# Designing a minibinder against a bacterial DUF1330 domain-containing protein

The target is a bacterial DUF1330 domain-containing protein.

Target sequence: MSAYIIADTHITNPQIYDEYKRQVAPLIAKFGGRFLVRGGHHELLEGSLPVQRLVVIEFPSMQVLKDWYHSPEYAPLLAMRQPAATDHLIAVEGC

Starting binder sequence: SHHNRQRAKAIIKALKILIKILKKKLKKAKGKKDKKEIKELESEVLKAEMAKNEIEKNPKKSEPRLSAYEKYLEEAMKKALQ

The predicted pose of the binder on its target:
């Protein structure tokens, strides 16, 4: 079944992060992923969930998601993202 | 761990070489005012520089990705030497 990246990102270097965004999108598409949420407006309805920029990416399977995340193509992009943002990132299986 | 430290050092050395090659190409592209090539090369320089910096600053965090970096370097060097 589909698998999902759910990420909360606090951008600390917008210029580098913008380049990351530009480059990662076609790579995610190459692996069959698609953005469902990419920094869209969010509102807290109940409780406490301190998120800043939400990203949700759907992949065809957990295996494909992991193949992307560990790919040689993603490694230098990950190196670009990590110093440009404070990220929390999980992979979760869908229904 | 000793093996991975040696791999990381080799990767950093290769990234320095790749960056030099890419920067020379970027200088030529700027002289030709080839906007598309300039943008592509600026992107490749940034990726290589950030990879090098990340491995230098966070070597243990980078260890699980050394094989991915080696493959990235192999393809990037091949392309840069064309």
């Amino acid at each position: 079944m589909s698998a999902y990246i759910i990420a909360d990102t606090h951008i600390t270097n917008p210029q580098i992060y913008d380049e990351y965004k530009r480059q990662v999108a076609p790579l995610i598409a190459k692996f069959g992923g698609r953005f469902l949420v990419r920094g869209g407006h969010h509102e807290l309805l109940e409780g406490s969930l301190p998120v800043q920029r939400l990203v949700v990416i759907e992949f065809p399977s957990m295996q494909v998601l992991k193949d992307w995340y560990h790919s040689p193509e993603y490694a230098p992009l990950l190196a670009m993202r990590q110093p440009a943002a404070t990220d929390h990132l999980i992979a979760v299986e869908g229904c | 761990s000793h093996h991975n430290r040696q791999r990381a050092k080799a990767i950093i050395k290769a990234l320095k070489i790749l960056i030099k090659i890419l920067k020379k190409k970027l200088k030529k592209a700027k002289g030709k005012k080839d906007k598309k090539e300039i943008k592509e090369l600026e992107s490749e320089v940034l990726k290589a520089e950030m990879a090098k910096n990340e491995i230098e600053k966070n070597p243990k965090k980078s260890e699980p990705r050394l094989s991915a970096y080696e493959k990235y370097l192999e393809e990037a060097m091949k392309k840069a030497l064309q």

All structures and binding effects described here are computed rather than measured, and they may be mistaken.

Step 1. The starting design is the first reference, the design against which an edit is judged. Arg65→Gln changes a residue on the binder's third helix that hydrogen-bonds to target Tyr69 and lies against both it and Leu78. Predicted binding is reduced, so the reference stays. Gln65 makes no lasting contact, binder Pro64 now meets target His70, and binder Leu46 parts from target Glu19. In this setting, the shorter side chain apparently fails to replace what arginine supplies.

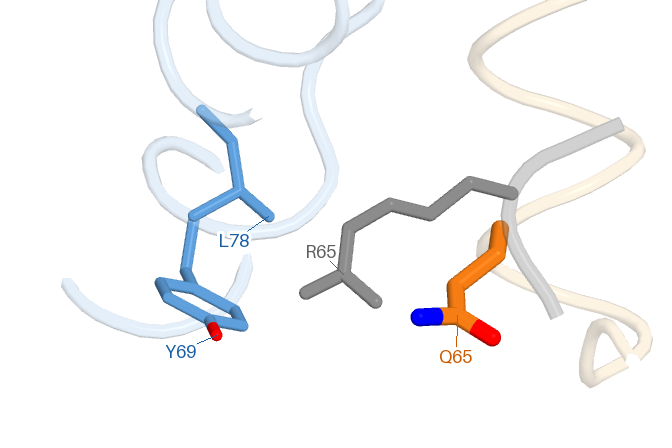
Arg65→Gln beside target Tyr69 and Leu78, with the old side chain in gray, the new one in orange and target residues in blue. Here and below, any dashes link polar atoms that lie close in one sampled model; some don't hold up in repeat predictions, and the text doesn't count them.

Step 2. Leu46→Gln alters a residue on the binder's second helix that rests on target Glu19 and Met80. The variant is expected to be a much weaker binder. It cannot be placed reliably on the target, so its contacts are unknown. A polar amide is probably a poor partner for the greasy side chain of Met80.

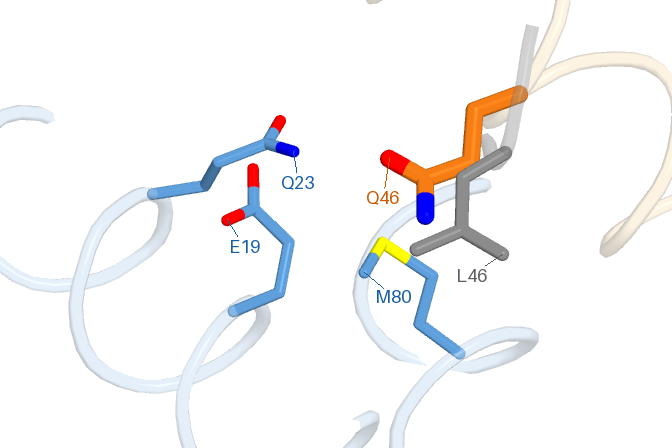
Leu46→Gln with target Glu19, Gln23 and Met80.

Step 3. Leu46→Asn puts a shorter amide in place of the same leucine, next to target Glu19 and Met80. Predicted binding is greatly reduced, again with no dependable bound arrangement. Asparagine is close to leucine in size and branching, which suggests that shape without hydrophobicity is not enough here.

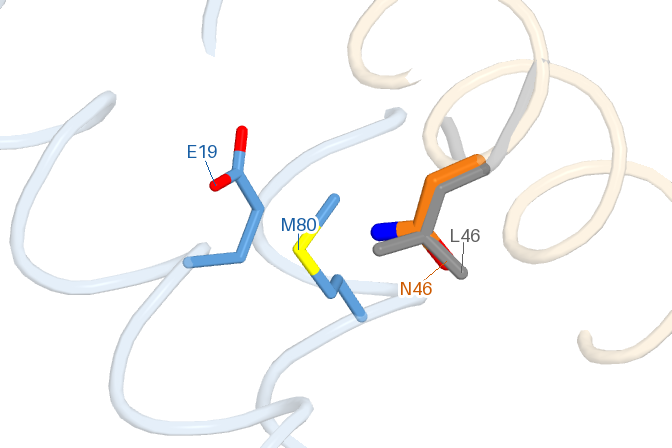
Leu46→Asn, overlaid on the reference pose, with target Glu19 and Met80.

Step 4. Glu54→Asp/Tyr69→Ala shortens two binder residues, which touch target Ala79 and Ala75 respectively. This design is predicted to bind far more weakly, and its position on the target is uncertain. Removing the aromatic ring may leave a gap, and aspartate may fall short of Ala79, but the two effects cannot be separated.

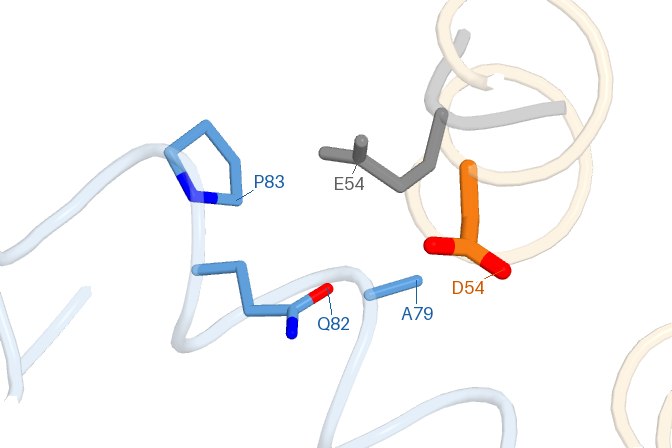
Glu54→Asp, overlaid on the reference pose, with target Ala79, Gln82 and Pro83.

Step 5. Leu46→Phe/Arg65→Lys replaces the leucine on target Glu19 and Met80 and the arginine on target Tyr69 and Leu78. Predicted binding is sharply reduced, and no clear docking emerges. Both edits preserve the chemical class, yet phenylalanine is bulkier and lysine has fewer ways to hydrogen-bond. Either difference could be responsible.

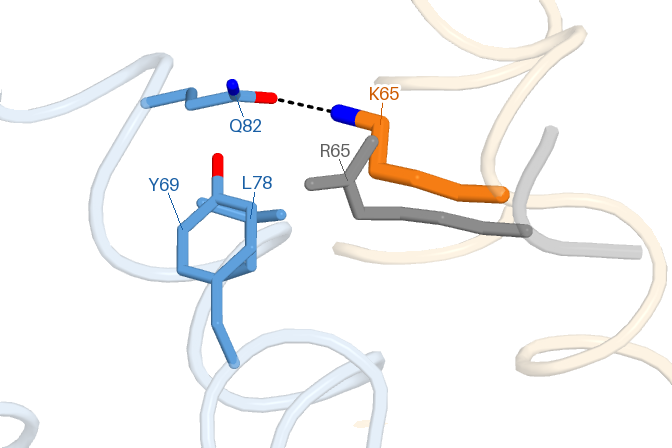
Arg65→Lys with target Tyr69, Leu78 and Gln82.

Step 6. Leu46→Ile exchanges the residue against target Glu19 and Met80 for its isomer. The result is expected to be a far weaker binder, with no trustworthy placement. Isoleucine is just as greasy but branches nearer the backbone, so the exact shape of leucine, or its greater preference for helices, probably matters too.

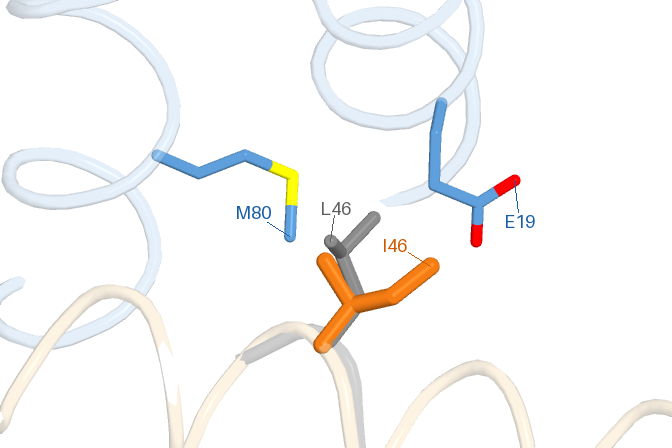
Leu46→Ile with target Glu19 and Met80.

Step 7. Ser43→Asn/Ala68→Asn enlarges two small binder residues. Ser43 hydrogen-bonds to target Glu19 and Gln23, while Ala68 only grazes target His70, Ser71, Pro72 and Ala75. Predicted binding is much reduced, and the complex is too uncertain to interpret. Crowding where the proteins come close is plausible, though neither edit can be singled out.

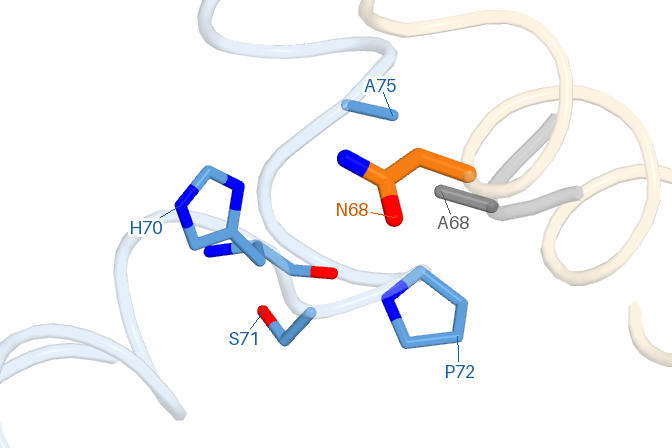
Ala68→Asn with target His70, Ser71, Pro72 and Ala75.

Step 8. Lys47→Glu reverses the charge of a binder residue that hydrogen-bonds to target Gln23 and lies along Gln23, Pro76 and Leu77. The design is predicted to bind much more weakly and finds no settled position. Lysine offers a long hydrocarbon stem tipped with a hydrogen-bond donor, and glutamate likely substitutes poorly for both parts.

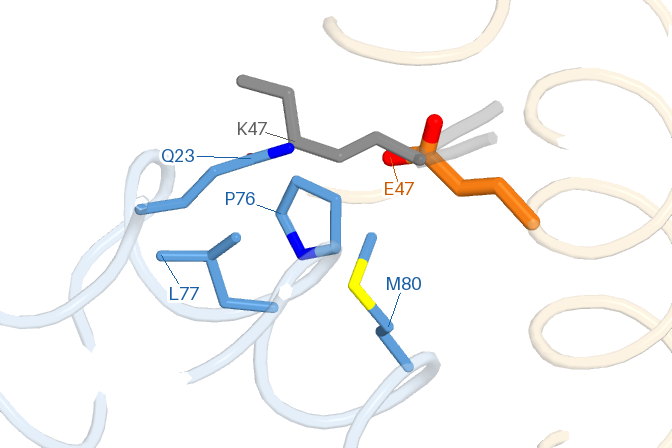
Lys47→Glu with target Gln23, Pro76, Leu77 and Met80.

Step 9. Tyr72→Met replaces the binder ring that sits on target Pro72 and Pro76. Predicted binding is strongly reduced, and the new contacts cannot be assigned. Aromatic faces stack well against proline rings, an interaction that flexible methionine probably cannot reproduce.

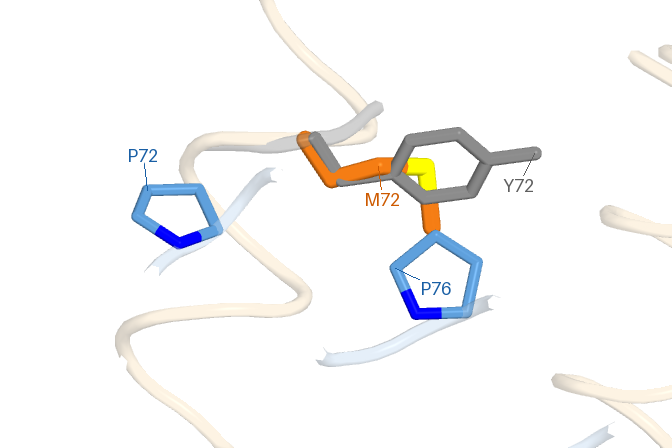
Tyr72→Met with target Pro72 and Pro76.

Step 10. Leu46→Met/Tyr69→Phe changes the binder leucine on target Glu19 and Met80 and the binder tyrosine on target Ala75. A weaker binder is expected, although the loss is smaller than in the earlier steps involving position 46. The bound geometry remains uncertain. Methionine, being greasy and pliable, may partly imitate leucine, but its effect is entangled with the loss of the tyrosine hydroxyl.

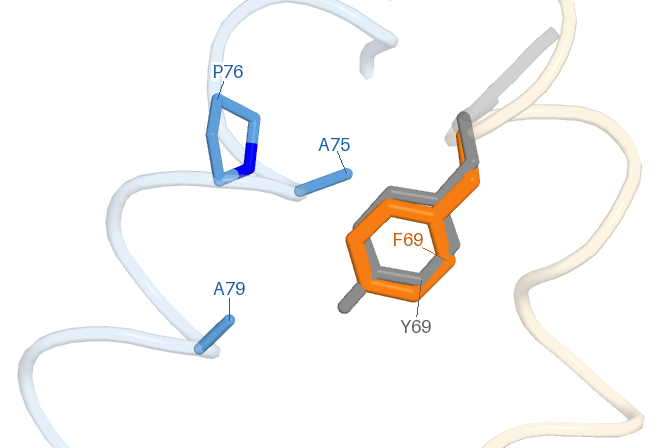
Binder Tyr69→Phe with target Ala75, Pro76 and Ala79.

Step 11. Leu46→His/Glu54→Lys edits the leucine touching target Glu19 and Met80 and the glutamate touching target Ala79. Predicted binding is greatly reduced, so the starting design is still the reference. No reliable complex is obtained. A polar ring at position 46 could be enough to explain this, though the charge reversal may contribute.

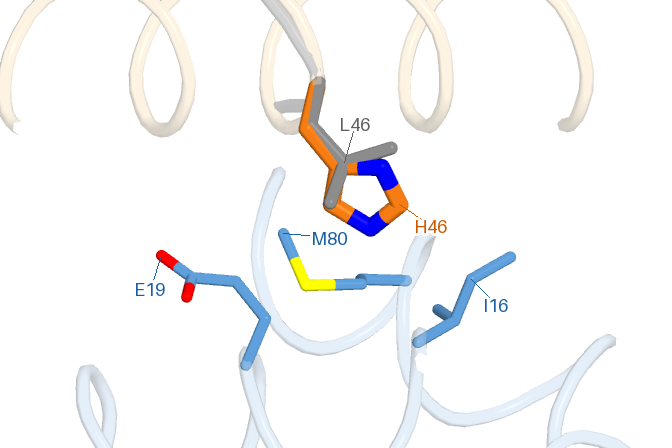
Leu46→His, overlaid on the reference pose, with target Ile16, Glu19 and Met80.

Step 12. Glu75→Met changes a residue on the binder's third helix that has no persistent contact with the target. Predicted binding is improved, and this design becomes the reference. Met75 lies against target Pro72 and Glu73. It likely extends the nonpolar cover over the proline, and it may also remove repulsion between two glutamates.

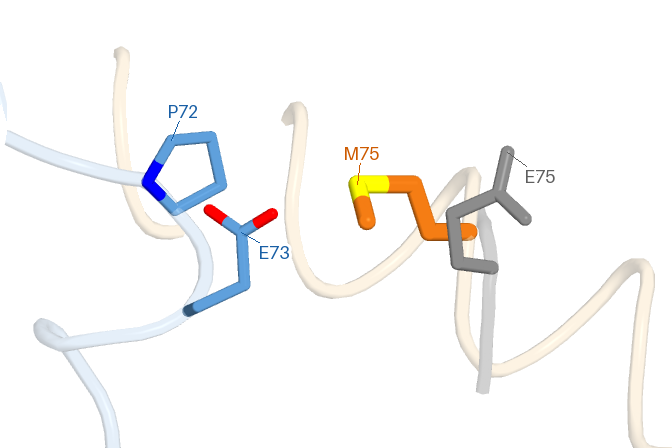
Glu75→Met with target Pro72 and Glu73.

Step 13. Met50→Ala trims a residue on the binder's second helix that, in the new reference, touches target Ile16 and Met80. Predicted binding is essentially unchanged, and the edit is not kept. Ala50 meets target Ala79 and Met80, binder Leu46 picks up target Ile16, and binder Met75 loses target Pro72. The interface seems able to rearrange enough to make up for the missing bulk.

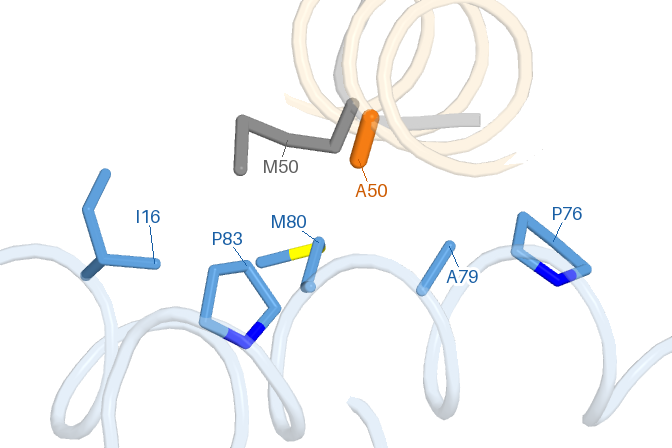
Met50→Ala with target Ile16, Pro76, Ala79, Met80 and Pro83.

Step 14. Arg65→Asp replaces the binder arginine, which now rests on target Leu78 and hydrogen-bonds to target Gln82. The variant is predicted to bind more weakly and is set aside. Asp65 only brushes target His70 and Leu78. Binder Tyr69 gains target Ala79, but binder Lys47 and Met75 no longer nestle against target Gln23 and Glu73 respectively. Aspartate is probably too short and polar to cover Leu78.

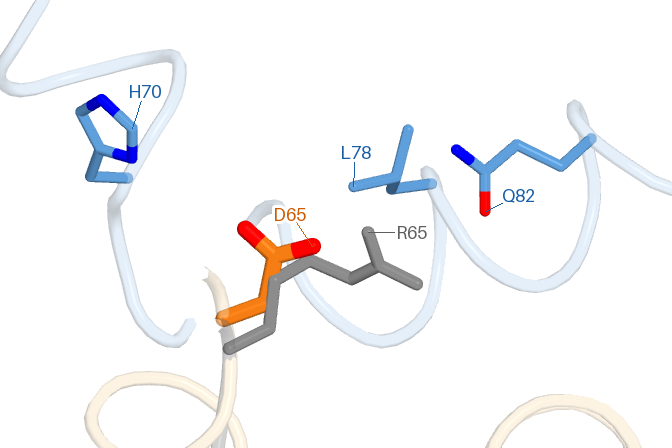
Arg65→Asp with target His70, Leu78 and Gln82.

Step 15. Ile17→Lys falls on the binder's first helix, where the isoleucine makes no sustained target contact. This design is expected to be a stronger binder and becomes the reference, with Met75 retained. Lys17 does not engage the target either, although binder Met50 gains a contact with target Pro83. A small shift in the helical bundle is possible, but the contacts do not really explain the gain.

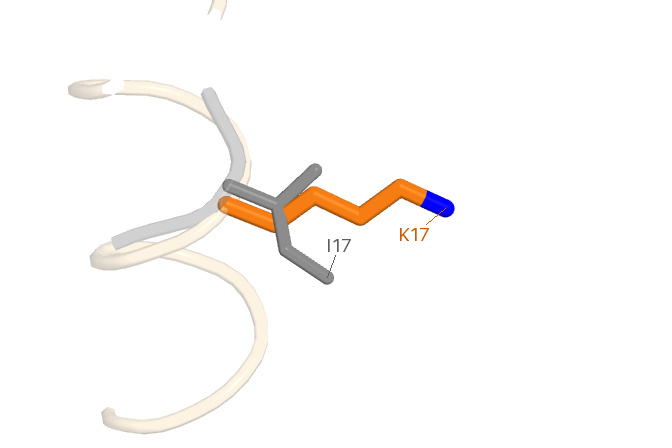
Ile17→Lys, with no target residue near enough to be drawn.

Step 16. Lys71→Glu reverses the charge of a binder residue lying against target Pro72. Predicted binding is about the same, and the reference keeps its lysine. Glu71 touches the same proline, which suggests that this contact depends on the carbon stem of the side chain more than on its charge.

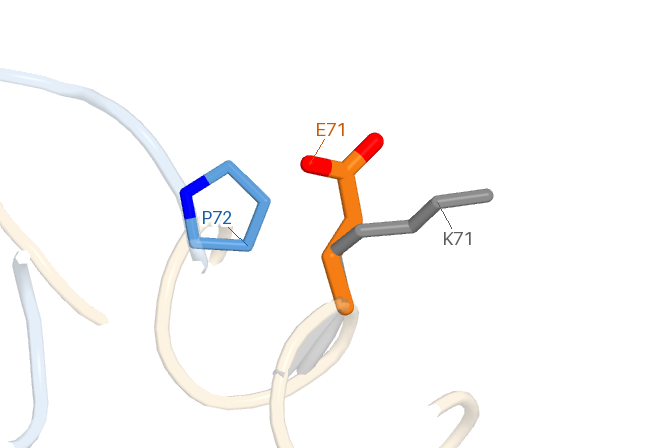
Lys71→Glu with target Pro72.

Step 17. Ala51→Ser/Arg65→Gln changes a binder alanine that skims target Ala79, along with the arginine that touches target Leu78 and hydrogen-bonds to target Gln82. The design is predicted to bind more tightly, and both edits are kept. Ser51 makes only glancing contact with target Pro76 and Ala79. Gln65 stays on Leu78 and hydrogen-bonds to target His70 and the backbone of target Tyr69. Binder Glu54 gains target Pro83, while binder Leu46, Lys47 and Met75 lose their packing with target Glu19, Gln23 and Glu73 respectively. The new hydrogen bonds may help, but Arg65→Gln alone reduces predicted binding in step 1. Its value therefore seems to depend on Ser51 or the edits already carried forward, and neither member of this pair can take sole credit.

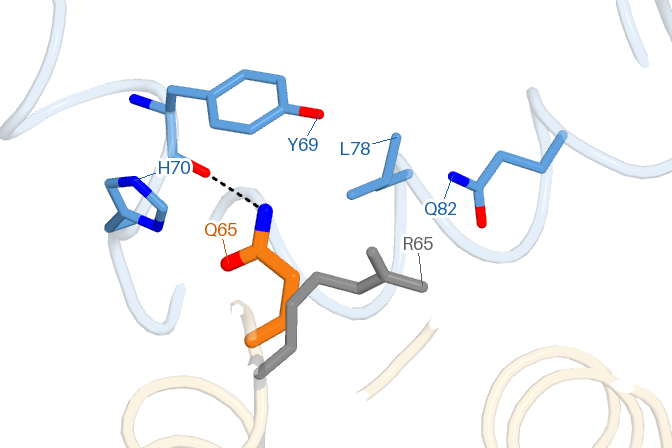
Arg65→Gln with target Tyr69, His70, Leu78 and Gln82.

The design from step 17 is the best overall. It carries Ile17→Lys/Ala51→Ser/Arg65→Gln/Glu75→Met, its interface is modelled with confidence, and it is predicted to bind far more tightly than the starting design.

Final binder sequence: SHHNRQRAKAIIKALKKLIKILKKKLKKAKGKKDKKEIKELESEVLKAEMSKNEIEKNPKKSEPQLSAYEKYLEMAMKKALQ

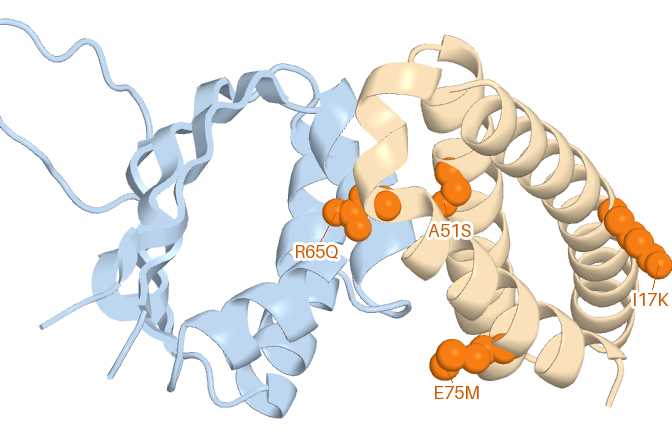
The whole final complex, with the target in pale blue, the binder in pale orange and the side chains that differ from the start as orange spheres.

The predictions favor a binder that lays two helices over the largely nonpolar target surface from Pro72 to Pro83, with hydrogen bonds to target Gln23, Tyr69 and His70 alongside. On the binder's second helix, they favor leucine at position 46 against target Met80, since every design that replaces it fares worse. They also favor Lys47, whose stem covers target Pro76 and Leu77 while it hydrogen-bonds to Gln23. Binder Ser43, bonded to that same glutamine, and Glu54, on target Ala79 and Pro83, seem worth keeping, although they are changed only in pairs.

On the binder's third helix, the predictions favor aromatic Tyr72 across target Pro72 and Pro76, and methionine over glutamate at position 75. Binder Tyr69 on target Ala75 also looks useful, again on paired evidence. Position 65 appears to need a side chain long enough to reach target Leu78 and able to donate hydrogen bonds, with the choice of arginine or glutamine depending on the rest of the design. Binder position 50 tolerates alanine and position 71 tolerates glutamate, while lysine is favored at position 17 for unclear reasons. The predictions argue against polar or differently shaped residues at binder position 46, acidic residues at 47 or 65, and loss of the ring at 72.